# Mutations in a minibinder against a nucleotidyltransferase

The target is a nucleotidyltransferase from the Terrabacteria group.

Target sequence: MYDFEYVSKKEAAPAKNELIEIINKVQDILRNKDVSFQFQFIGSSSRNMITCDRQSNIGYDFDVNLDVFYDDDRYDPGKIKHIMMDAFNSVVLRYGYGYCEDSTRVFTIKKIDHWRSRIMQSCDFAIVNNYTDKAGTVLQQYIRFNKEQRSYVWVDQTKGYYTKPKEDWLKKHGYWDEVLERYLYKKNNNEGLVKKSRALYAEAINEIYMKHRA

Starting binder sequence: MRRLLRRYKRIYRRLAKRYSSVWFEKREARRSGGDTSDASTEMRVLLRLIKFAYGVIVYLEERL

Computed backbone of the complex, before any changes:
């Protein structure tokens, strides 16, 4: 269906640096509202596994976690997500991105080449909070949007998204090329772009890990 | 100045980690009908410290 290919770190760097500039400006805006956050590029974005489809209208996609710090007695999850999206919306047009598009796990910004009707790049942002259980395991909650009820709640991240130990094991045992091949296959067969890059990445990791761990 | 920047980045990370632990404890207490006032107080102190540490980091990065 699609013809995605991996792009070099050097080719993707201008787009990534532009996103970092946008995020830093949003951090400054929100600090004035007593909301702070850290950010991390995750999944394929953290592993130099950025892809594009040069034949279609789909360019680079990035995935970022926004680890937020705010007074939860003051704001519920819906209010905090809207405060975050409003801050991004106040910045992104200057960089050629459209306004935030809200979805179940993330909100998304896209930079569009209007002359070619092409998405040059996009970034999915998840609002998260990480914590450590008694066993020392780092766990995560994220803000989930329920479109049917039009409500926002903090929910626990599913186990399949805790991929770091599996990634390390796969690299150590020489299976990373299979992961690269599997992720690209899943991207190319993601009809209608129904699944997000972070889900396809997690699936690829888990599938190759399970294959070799029997 | 670079040594001070690294120190404040470590301080910020530790504060952020503590904030997230208190956040989770508060949420668990709320689910069980427990008292959340101590957690709320600690979280507000942590938010002020996080804001200050981040401001120091920004100031130092602009001068380097």
């Amino acid at each position: 269906m699609y013809d995605f290919e991996y792009v070099s770190k050097k080719e993707a760097a201008p787009a990534k640096n532009e996103l970092i500039e946008i995020i830093n400006k949003v951090q400054d805006i929100l600090r004035n509202k007593d909301v702070s956050f850290q950010f991390q590029f995750i999944g394929s974005s953290s592993r130099n596994m950025i892809t594009c489809d040069r034949q279609s209208n789909i360019g680079y996609d990035f995935d970022v976690n926004l680890d937020v710090f705010y007074d939860d007695d003051r704001y519920d999850p819906g209010k905090i997500k809207h405060i975050m999206m409003d801050a991004f919306n106040s910045v992104v047009l200057r960089y050629g991105y459209g306004y935030c598009e809200d979805s179940t796990r993330v909100f998304t910004i896209k930079k569009i080449d209007h002359w070619r009707s092409r998405i040059m790049q996009s970034c999915d942002f998840a609002i998260v909070n990480n914590y450590t259980d008694k066993a020392g395991t780092v766990l995560q909650q994220y803000i989930r949007f329920n479109k049917e009820q039009r409500s926002y709640v903090w929910v626990d991240q599913t186990k399949g998204y805790y991929t770091k130990p599996k990634e390390d094991w796969l690299k150590k045992h020489g299976y990373w090329d299979e992961v690269l091949e599997r992720y690209l296959y899943k991207k190319n067969n993601n009809e209608g772009l129904v699944k997000k890059s972070r889900a396809l990445y997690a699936e690829a990791i888990n599938e190759i890990y399970m294959k070799h761990r029997a | 100045m670079r040594r001070l920047l690294r120190r404040y980045k470590r301080i910020y990370r530790r504060l952020a980690k503590r904030y997230s632990s208190v956040w989770f404890e508060k949420r668990e207490a709320r689910r069980s009908g427990g008292d959340t006032s101590d957690a709320s107080t600690e979280m507000r102190v942590l938010l002020r410290l996080i804001k200050f540490a981040y401001g120091v980091i920004v100031y130092l990065e602009e001068r380097l």

Every structure and binding outcome described here is a computational prediction, not a measurement.

Candidate 1. Binder methionine 43, in helix 2, changes to leucine; the methionine only grazes the target's Tyr70 and Asp72. Relative to the starting design, predicted binding deteriorates, and the mutation is dropped. Leu43 brushes Asp72 alone, and binder Arg44 loses its salt bridge to target Asp71. These small changes leave the cause uncertain.

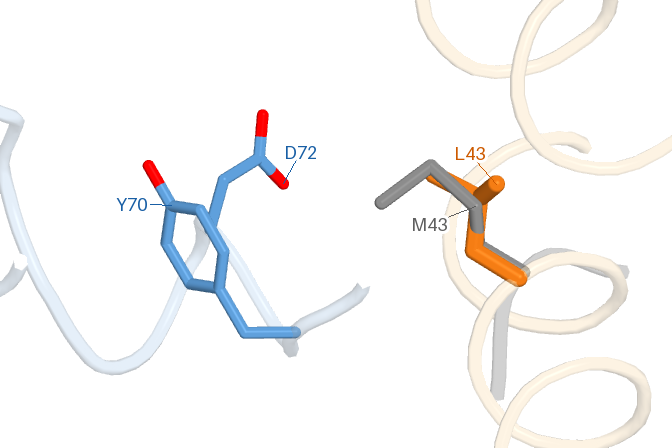
Methionine 43 to leucine near target Tyr70 and Asp72, with the old side chain in gray, the new one in orange and the target's residues in blue. Throughout, dashed lines are the polar contacts of just the one model drawn; only those that persist from model to model count as bonds in the text.

Candidate 2. Helix 2 takes two mutations, methionine 43 to isoleucine and leucine 47 to tyrosine. Met43 is peripheral, while Leu47 rests against target Phe69, Tyr70 and Asp71. The pair compromises predicted affinity and is discarded. No reliable binding pose emerges. Tyrosine may be too bulky for the leucine's place, but either mutation could be responsible.

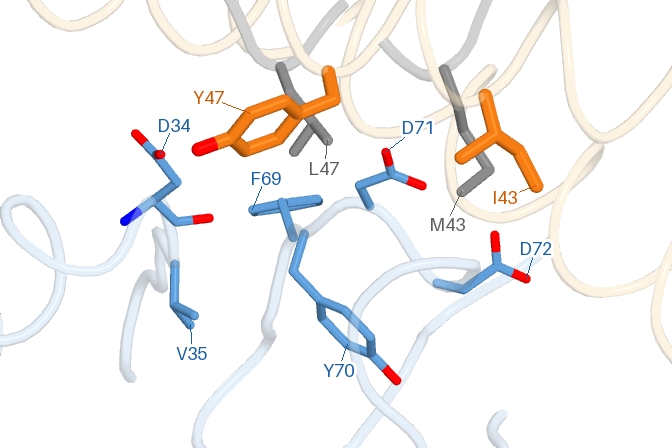
Leucine 47 to tyrosine and methionine 43 to isoleucine, with target Asp34 and Phe69 through Asp72.

Candidate 3. The mutations are tyrosine 12 to phenylalanine in helix 1 and isoleucine 50 to methionine in helix 2. Tyr12 lies against target Gln38, and Ile50 against target Phe69. This variant's predicted affinity is higher than the starting design's, making it the best design so far. Phe12 touches both Gln38 and Phe69, and Met50 stays on Phe69, although binder Arg44 loses its salt bridge to target Asp71. Removing the hydroxyl plausibly lets the ring join a hydrophobic cluster around Phe69, but this candidate cannot divide the credit between its mutations.

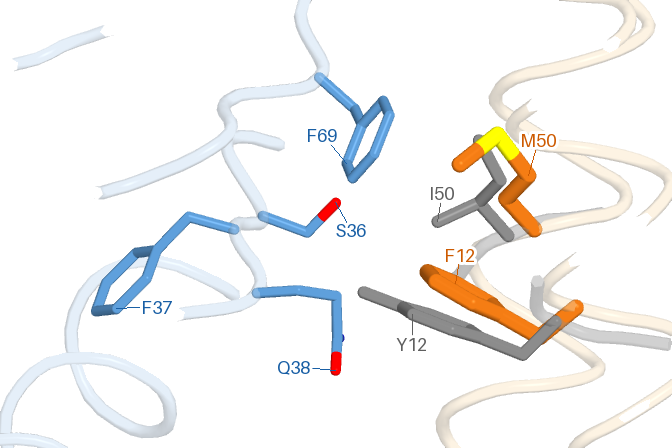
Tyrosine 12 to phenylalanine and isoleucine 50 to methionine, with target Ser36, Phe37, Gln38 and Phe69.

Candidate 4. Phenylalanine 24 to threonine replaces a helix 1 ring that leans on target Tyr131. What it produces is weaker predicted binding than the best design so far, so Phe24 stays. Thr24 still reaches Tyr131, but a small, partly polar side chain probably covers that aromatic surface less well.

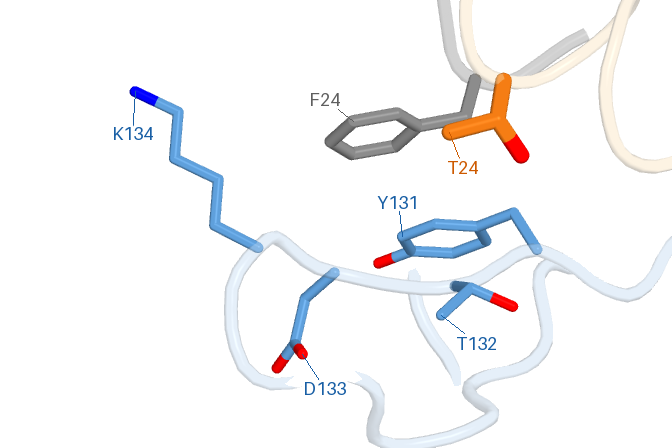
Phenylalanine 24 to threonine, beside target Tyr131, Thr132, Asp133 and Lys134.

Candidate 5. Tryptophan 23 to threonine, in helix 1, comes with leucine 47 to tyrosine. Trp23 contacts target Tyr70, Asp72, Asn129 and Trp154 and hydrogen-bonds to Gln141, while Leu47 covers target Phe69 through Asp71. Relative to the best design so far, predicted binding deteriorates sharply, and neither mutation is kept. The binder cannot be placed with confidence. Losing the broad indole ring could be costly, as could crowding at position 47, and the two effects cannot be separated.

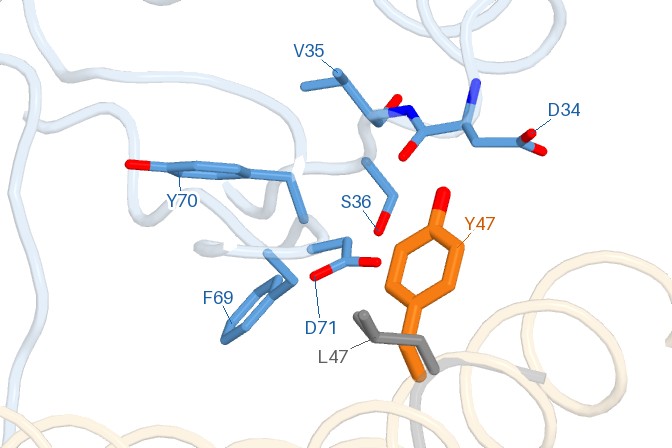
Leucine 47 to tyrosine, with target Asp34 through Ser36 and Phe69 through Asp71.

Candidate 6. Tyrosine 54, which lies against target Arg31 from helix 2, changes to glutamine. The mutation boosts predicted affinity and is carried forward. Gln54 touches target Ser36 and hydrogen-bonds to the backbone of Phe37. Binder Phe12 also reaches Ser36, and the backbone of binder Lys51 bonds to Arg31. The flexible amide likely suits this spot because it can satisfy an exposed backbone group on the target's strand.

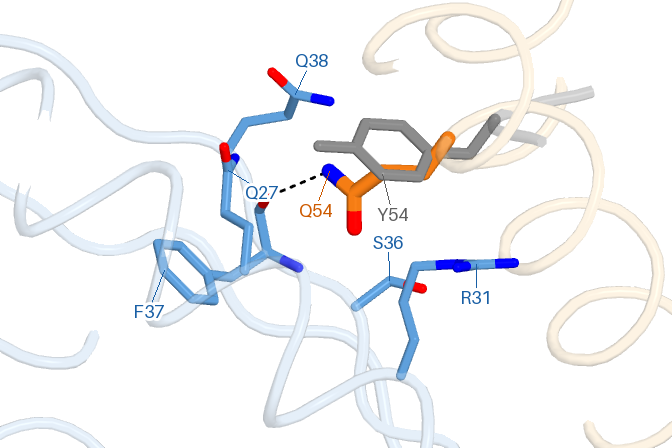
Tyrosine 54 to glutamine, with target Gln27, Arg31 and Ser36 through Gln38.

Candidate 7. Serine 20, in helix 1, changes to alanine. The serine hydrogen-bonds to the backbone of target Asn130 and touches Tyr131. The variant's predicted affinity is higher, and it becomes the best design so far. Ala20 keeps the Tyr131 contact, and its own backbone now bonds to that of target Thr132. Binder Trp23 gains contact with Tyr131, and binder Phe24 with Thr132. Farther away, binder Phe12 leaves target Ser36, and the bond from binder Lys51 now goes to the backbone of target Arg31. The smaller side chain probably lets helix 1 settle closer to the strand, repaying the lost serine bond.

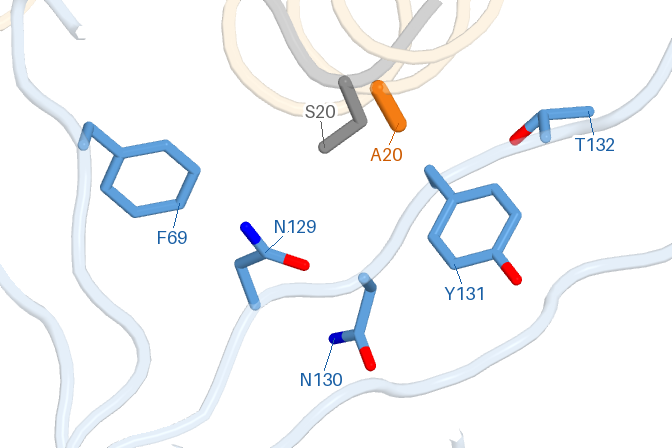
Serine 20 to alanine, with target Phe69 and Asn129 through Thr132.

Candidate 8. Phenylalanine 24 to histidine is paired with glutamine 54 to arginine. Phe24 now spans target Tyr131 through Lys134, and Gln54 touches target Arg31 while bonding to the Phe37 backbone. The pair produces much weaker predicted binding and is set aside. His24 retains only Tyr131, and Arg54 only Arg31. Binder Ala20 loses its backbone bond, and binder Arg27 trades its bond to target Tyr131 for Gln141 and Trp154. A less hydrophobic ring and a positive charge beside Arg31 are both plausible liabilities, though neither is isolated here.

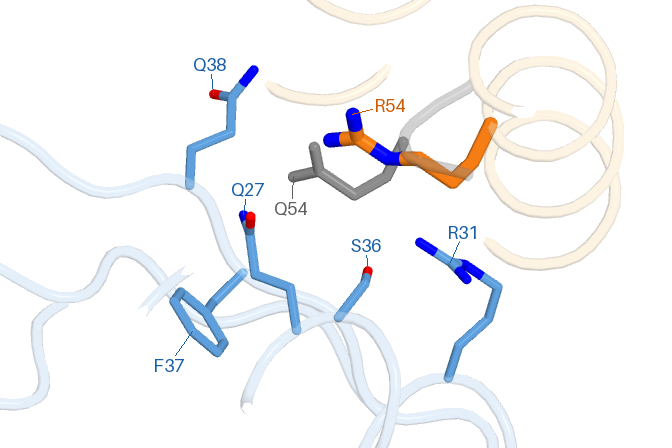
Glutamine 54 to arginine, with target Gln27, Arg31 and Ser36 through Gln38.

Candidate 9. Phenylalanine 12 to lysine replaces the ring that sits against target Gln38 and Phe69. Relative to the best design so far, modelled binding deteriorates greatly, and Phe12 remains. Lys12 only skims target Gln27 and Ser36 through Gln38, and binder Ala20 and Gln54 both lose their bonds to the target backbone. A charged, flexible chain presumably cannot stand in for a nonpolar ring beside Phe69.

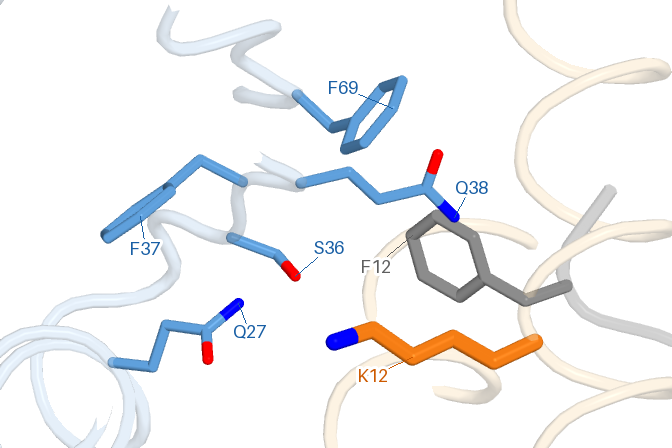
Phenylalanine 12 to lysine, with target Gln27, Ser36 through Gln38 and Phe69.

Candidate 10. Arginine 30 to tyrosine in helix 1 accompanies valine 58 to arginine in helix 2. Arg30 forms a salt bridge with target Asp72, and Val58 rests on Asn24 and Gln27 of a target helix. The mutations severely compromise predicted affinity and are dropped. With no trustworthy pose, any explanation is tentative: tyrosine gives up a charge pair, and arginine may not fit where the compact valine sits.

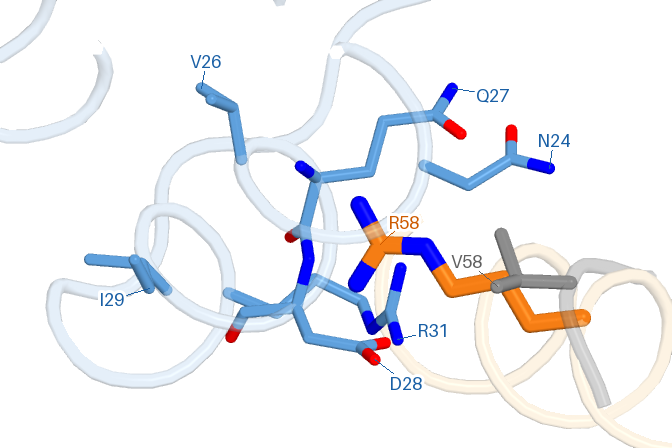
Valine 58 to arginine, with the variant laid onto the earlier design's pose near target Asn24, Gln27, Asp28 and Arg31.

Candidate 11. Phenylalanine 12 to tyrosine restores the original hydroxyl to the ring contacting target Gln38 and Phe69. Compared with the best design so far, this variant's predicted affinity is far lower, and it is not kept. Tyr12 makes only glancing contact with target Gln38 and Phe39, while binder Lys51 and Gln54 lose contact with target Arg31. The polar hydroxyl seems to keep the ring away from Phe69. This reversal suggests that Phe12 contributes to the gain in candidate 3, though the share of Met50 remains unknown.

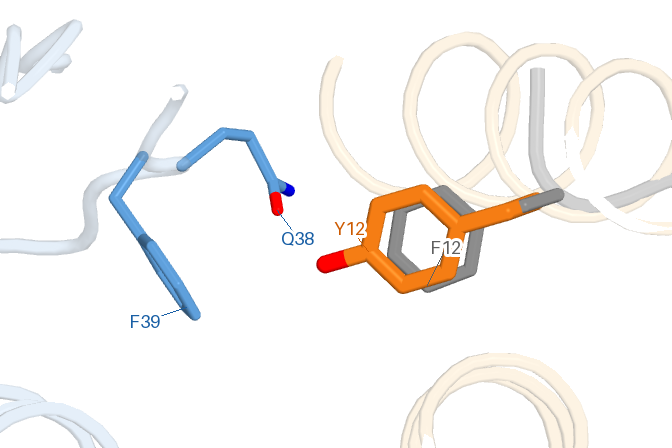
Phenylalanine 12 to tyrosine, with the old binder laid onto the new pose near target Gln38 and Phe39.

Candidate 12. Glutamate 62 to alanine, near the end of helix 2, removes a negative charge close to target Asp28. What it produces is essentially unaltered predicted binding, so Glu62 is retained. Ala62 has no lasting contact with the target, and binder Lys51 loses its bond to the backbone of target Arg31. Any repulsion between the two acids is perhaps softened by water at this edge of the interface.

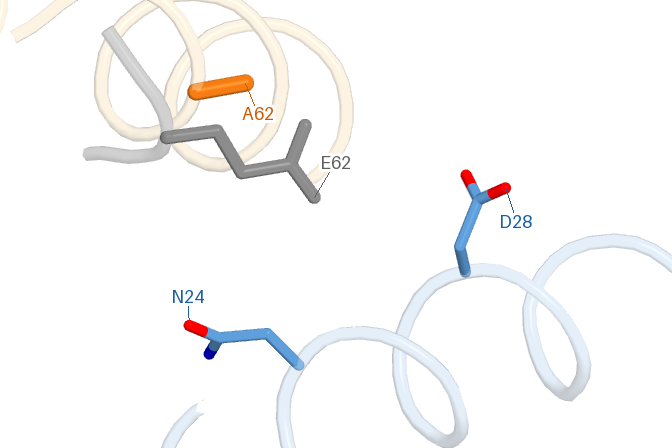
Glutamate 62 to alanine, near target Asn24 and Asp28.

Candidate 13. Alanine 20 changes to threonine where helix 1 touches target Tyr131 and makes its backbone bond with Thr132. Relative to the best design so far, predicted binding deteriorates steeply, and Ala20 stays. The prediction settles on no dependable pose. Since alanine outperforms both serine and threonine, this close approach probably has little room for a hydroxyl or a branched side chain.

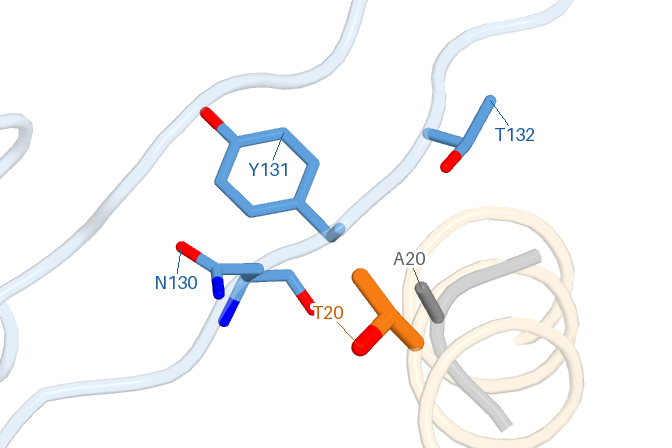
Alanine 20 to threonine, with the variant laid onto the earlier design's pose beside target Asn130, Tyr131 and Thr132.

Candidate 14. Helix 1 takes serine 21 to alanine and tryptophan 23 to arginine. Ser21 just brushes target Thr132, while Trp23 now lies among target Tyr70, Asp72, Asn129 and Tyr131. The pair compromises computed affinity and is discarded. Ala21 remains marginal. Arg23 still touches Asn129 and Tyr131, and hydrogen-bonds to Asn129 and the backbones of target Val68 and Asn130, but no longer covers Tyr70 or Asp72. The new bonds may not repay burying a charge in place of an aromatic ring, although an effect of Ala21 cannot be excluded.

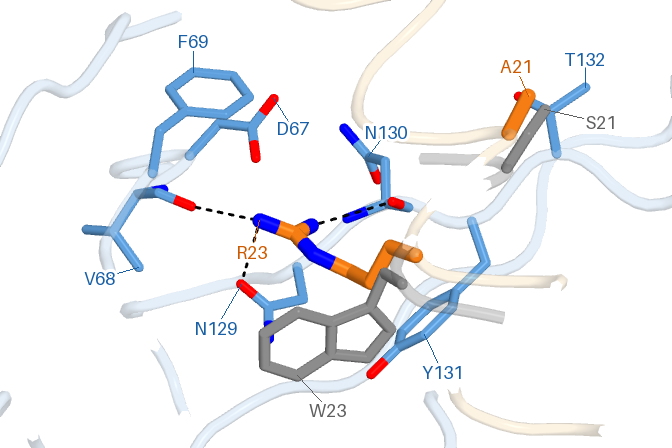
Tryptophan 23 to arginine and serine 21 to alanine, with target Asp67 through Phe69 and Asn129 through Thr132.

Candidate 15. Tyrosine 19, in helix 1, changes to leucine. The tyrosine presses on target Phe69 and hydrogen-bonds to the backbone of Tyr70. The variant's predicted affinity is much lower than that of the best design so far, so Tyr19 stays. Leu19 still meets Phe69 but cannot make the hydrogen bond. Binder Ala20 also loses its backbone bond, and binder Trp23 leaves target Tyr70 and Asp72. The ring and hydroxyl together likely hold helix 1 in position.

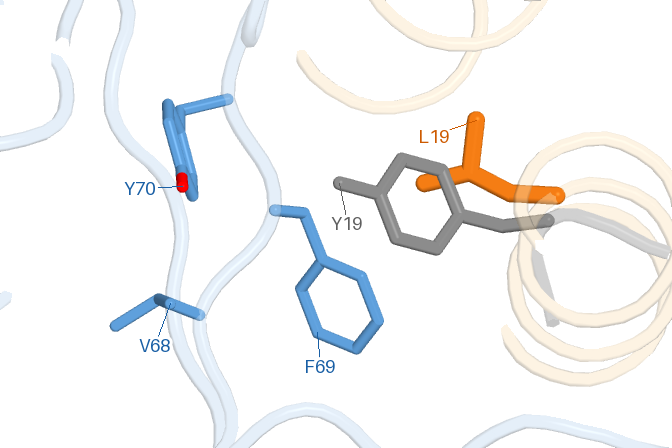
Tyrosine 19 to leucine, beside target Val68, Phe69 and Tyr70.

Candidate 16. The mutations are lysine 26 to arginine in helix 1 and glutamine 54 to threonine in helix 2. Lys26 forms salt bridges with Asp72 and Asp73 in a target loop, and Gln54 contacts target Arg31 and the Phe37 backbone. Together the mutations produce far weaker predicted binding, and neither is kept. Arg26 pairs with Asp73 alone, and Thr54 touches Arg31 without the backbone bond. The binder shifts, and its Trp23 loses target Tyr70, Asp72 and Asn129. Threonine may be too short to reach the strand, but the arginine could also drive the shift.

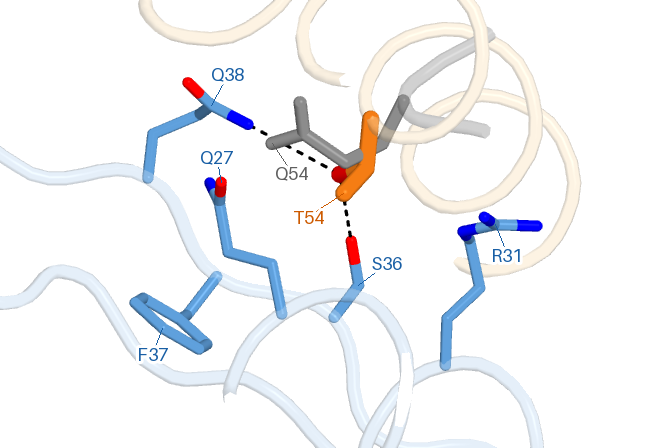
Glutamine 54 to threonine, with target Gln27, Arg31 and Ser36 through Gln38.

The best design overall is candidate 7, which carries tyrosine 12 to phenylalanine, serine 20 to alanine, isoleucine 50 to methionine and tyrosine 54 to glutamine. It is predicted to bind far better than the starting design, and its interface is modelled with confidence.

Final binder sequence: MRRLLRRYKRIFRRLAKRYASVWFEKREARRSGGDTSDASTEMRVLLRLMKFAQGVIVYLEERL

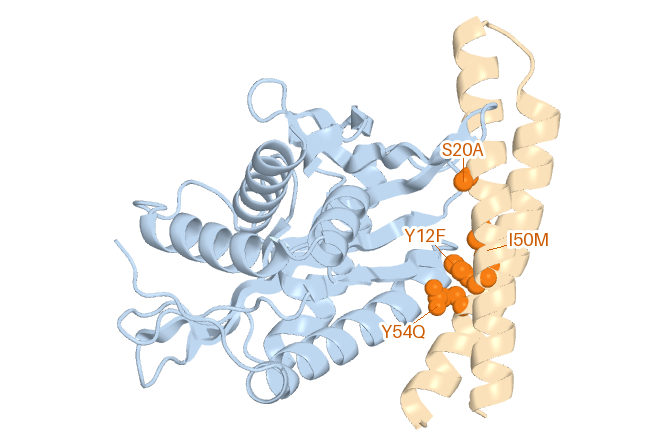
The whole final complex, with the target in pale blue, the binder in pale orange and the side chains that differ from the start as orange spheres.

The predictions favor a hydrophobic cluster around target Phe69, supplied by binder Phe12, Ala16, Tyr19, Leu47 and Met50. Position 12 does best with a ring that has no hydroxyl, whereas position 19 appears to use its hydroxyl to bond to the target backbone. Along the target strand from Asn129 to Asp133, they favor a small alanine at binder position 20 and large aromatic rings at 23 and 24. At binder position 54 they favor glutamine, whose amide reaches the backbone of target Phe37.

Around this core, the modelled binder meets the target's acids with positive charges: Lys26 and Arg30 at the loop holding Asp72 and Asp73, Arg27 at Asp156, and Lys51 at Asp34. None of these is tested alone, and removing the binder's negative charge at position 62 brings no predicted gain.

The predictions disfavor lysine or tyrosine at binder position 12, leucine at 19 or 43, serine or threonine at 20, and threonine at 24. Replacing Trp23, or introducing tyrosine at 47, arginine or threonine at 54, or arginine at 58, also looks unfavorable, though that evidence comes only from paired mutations.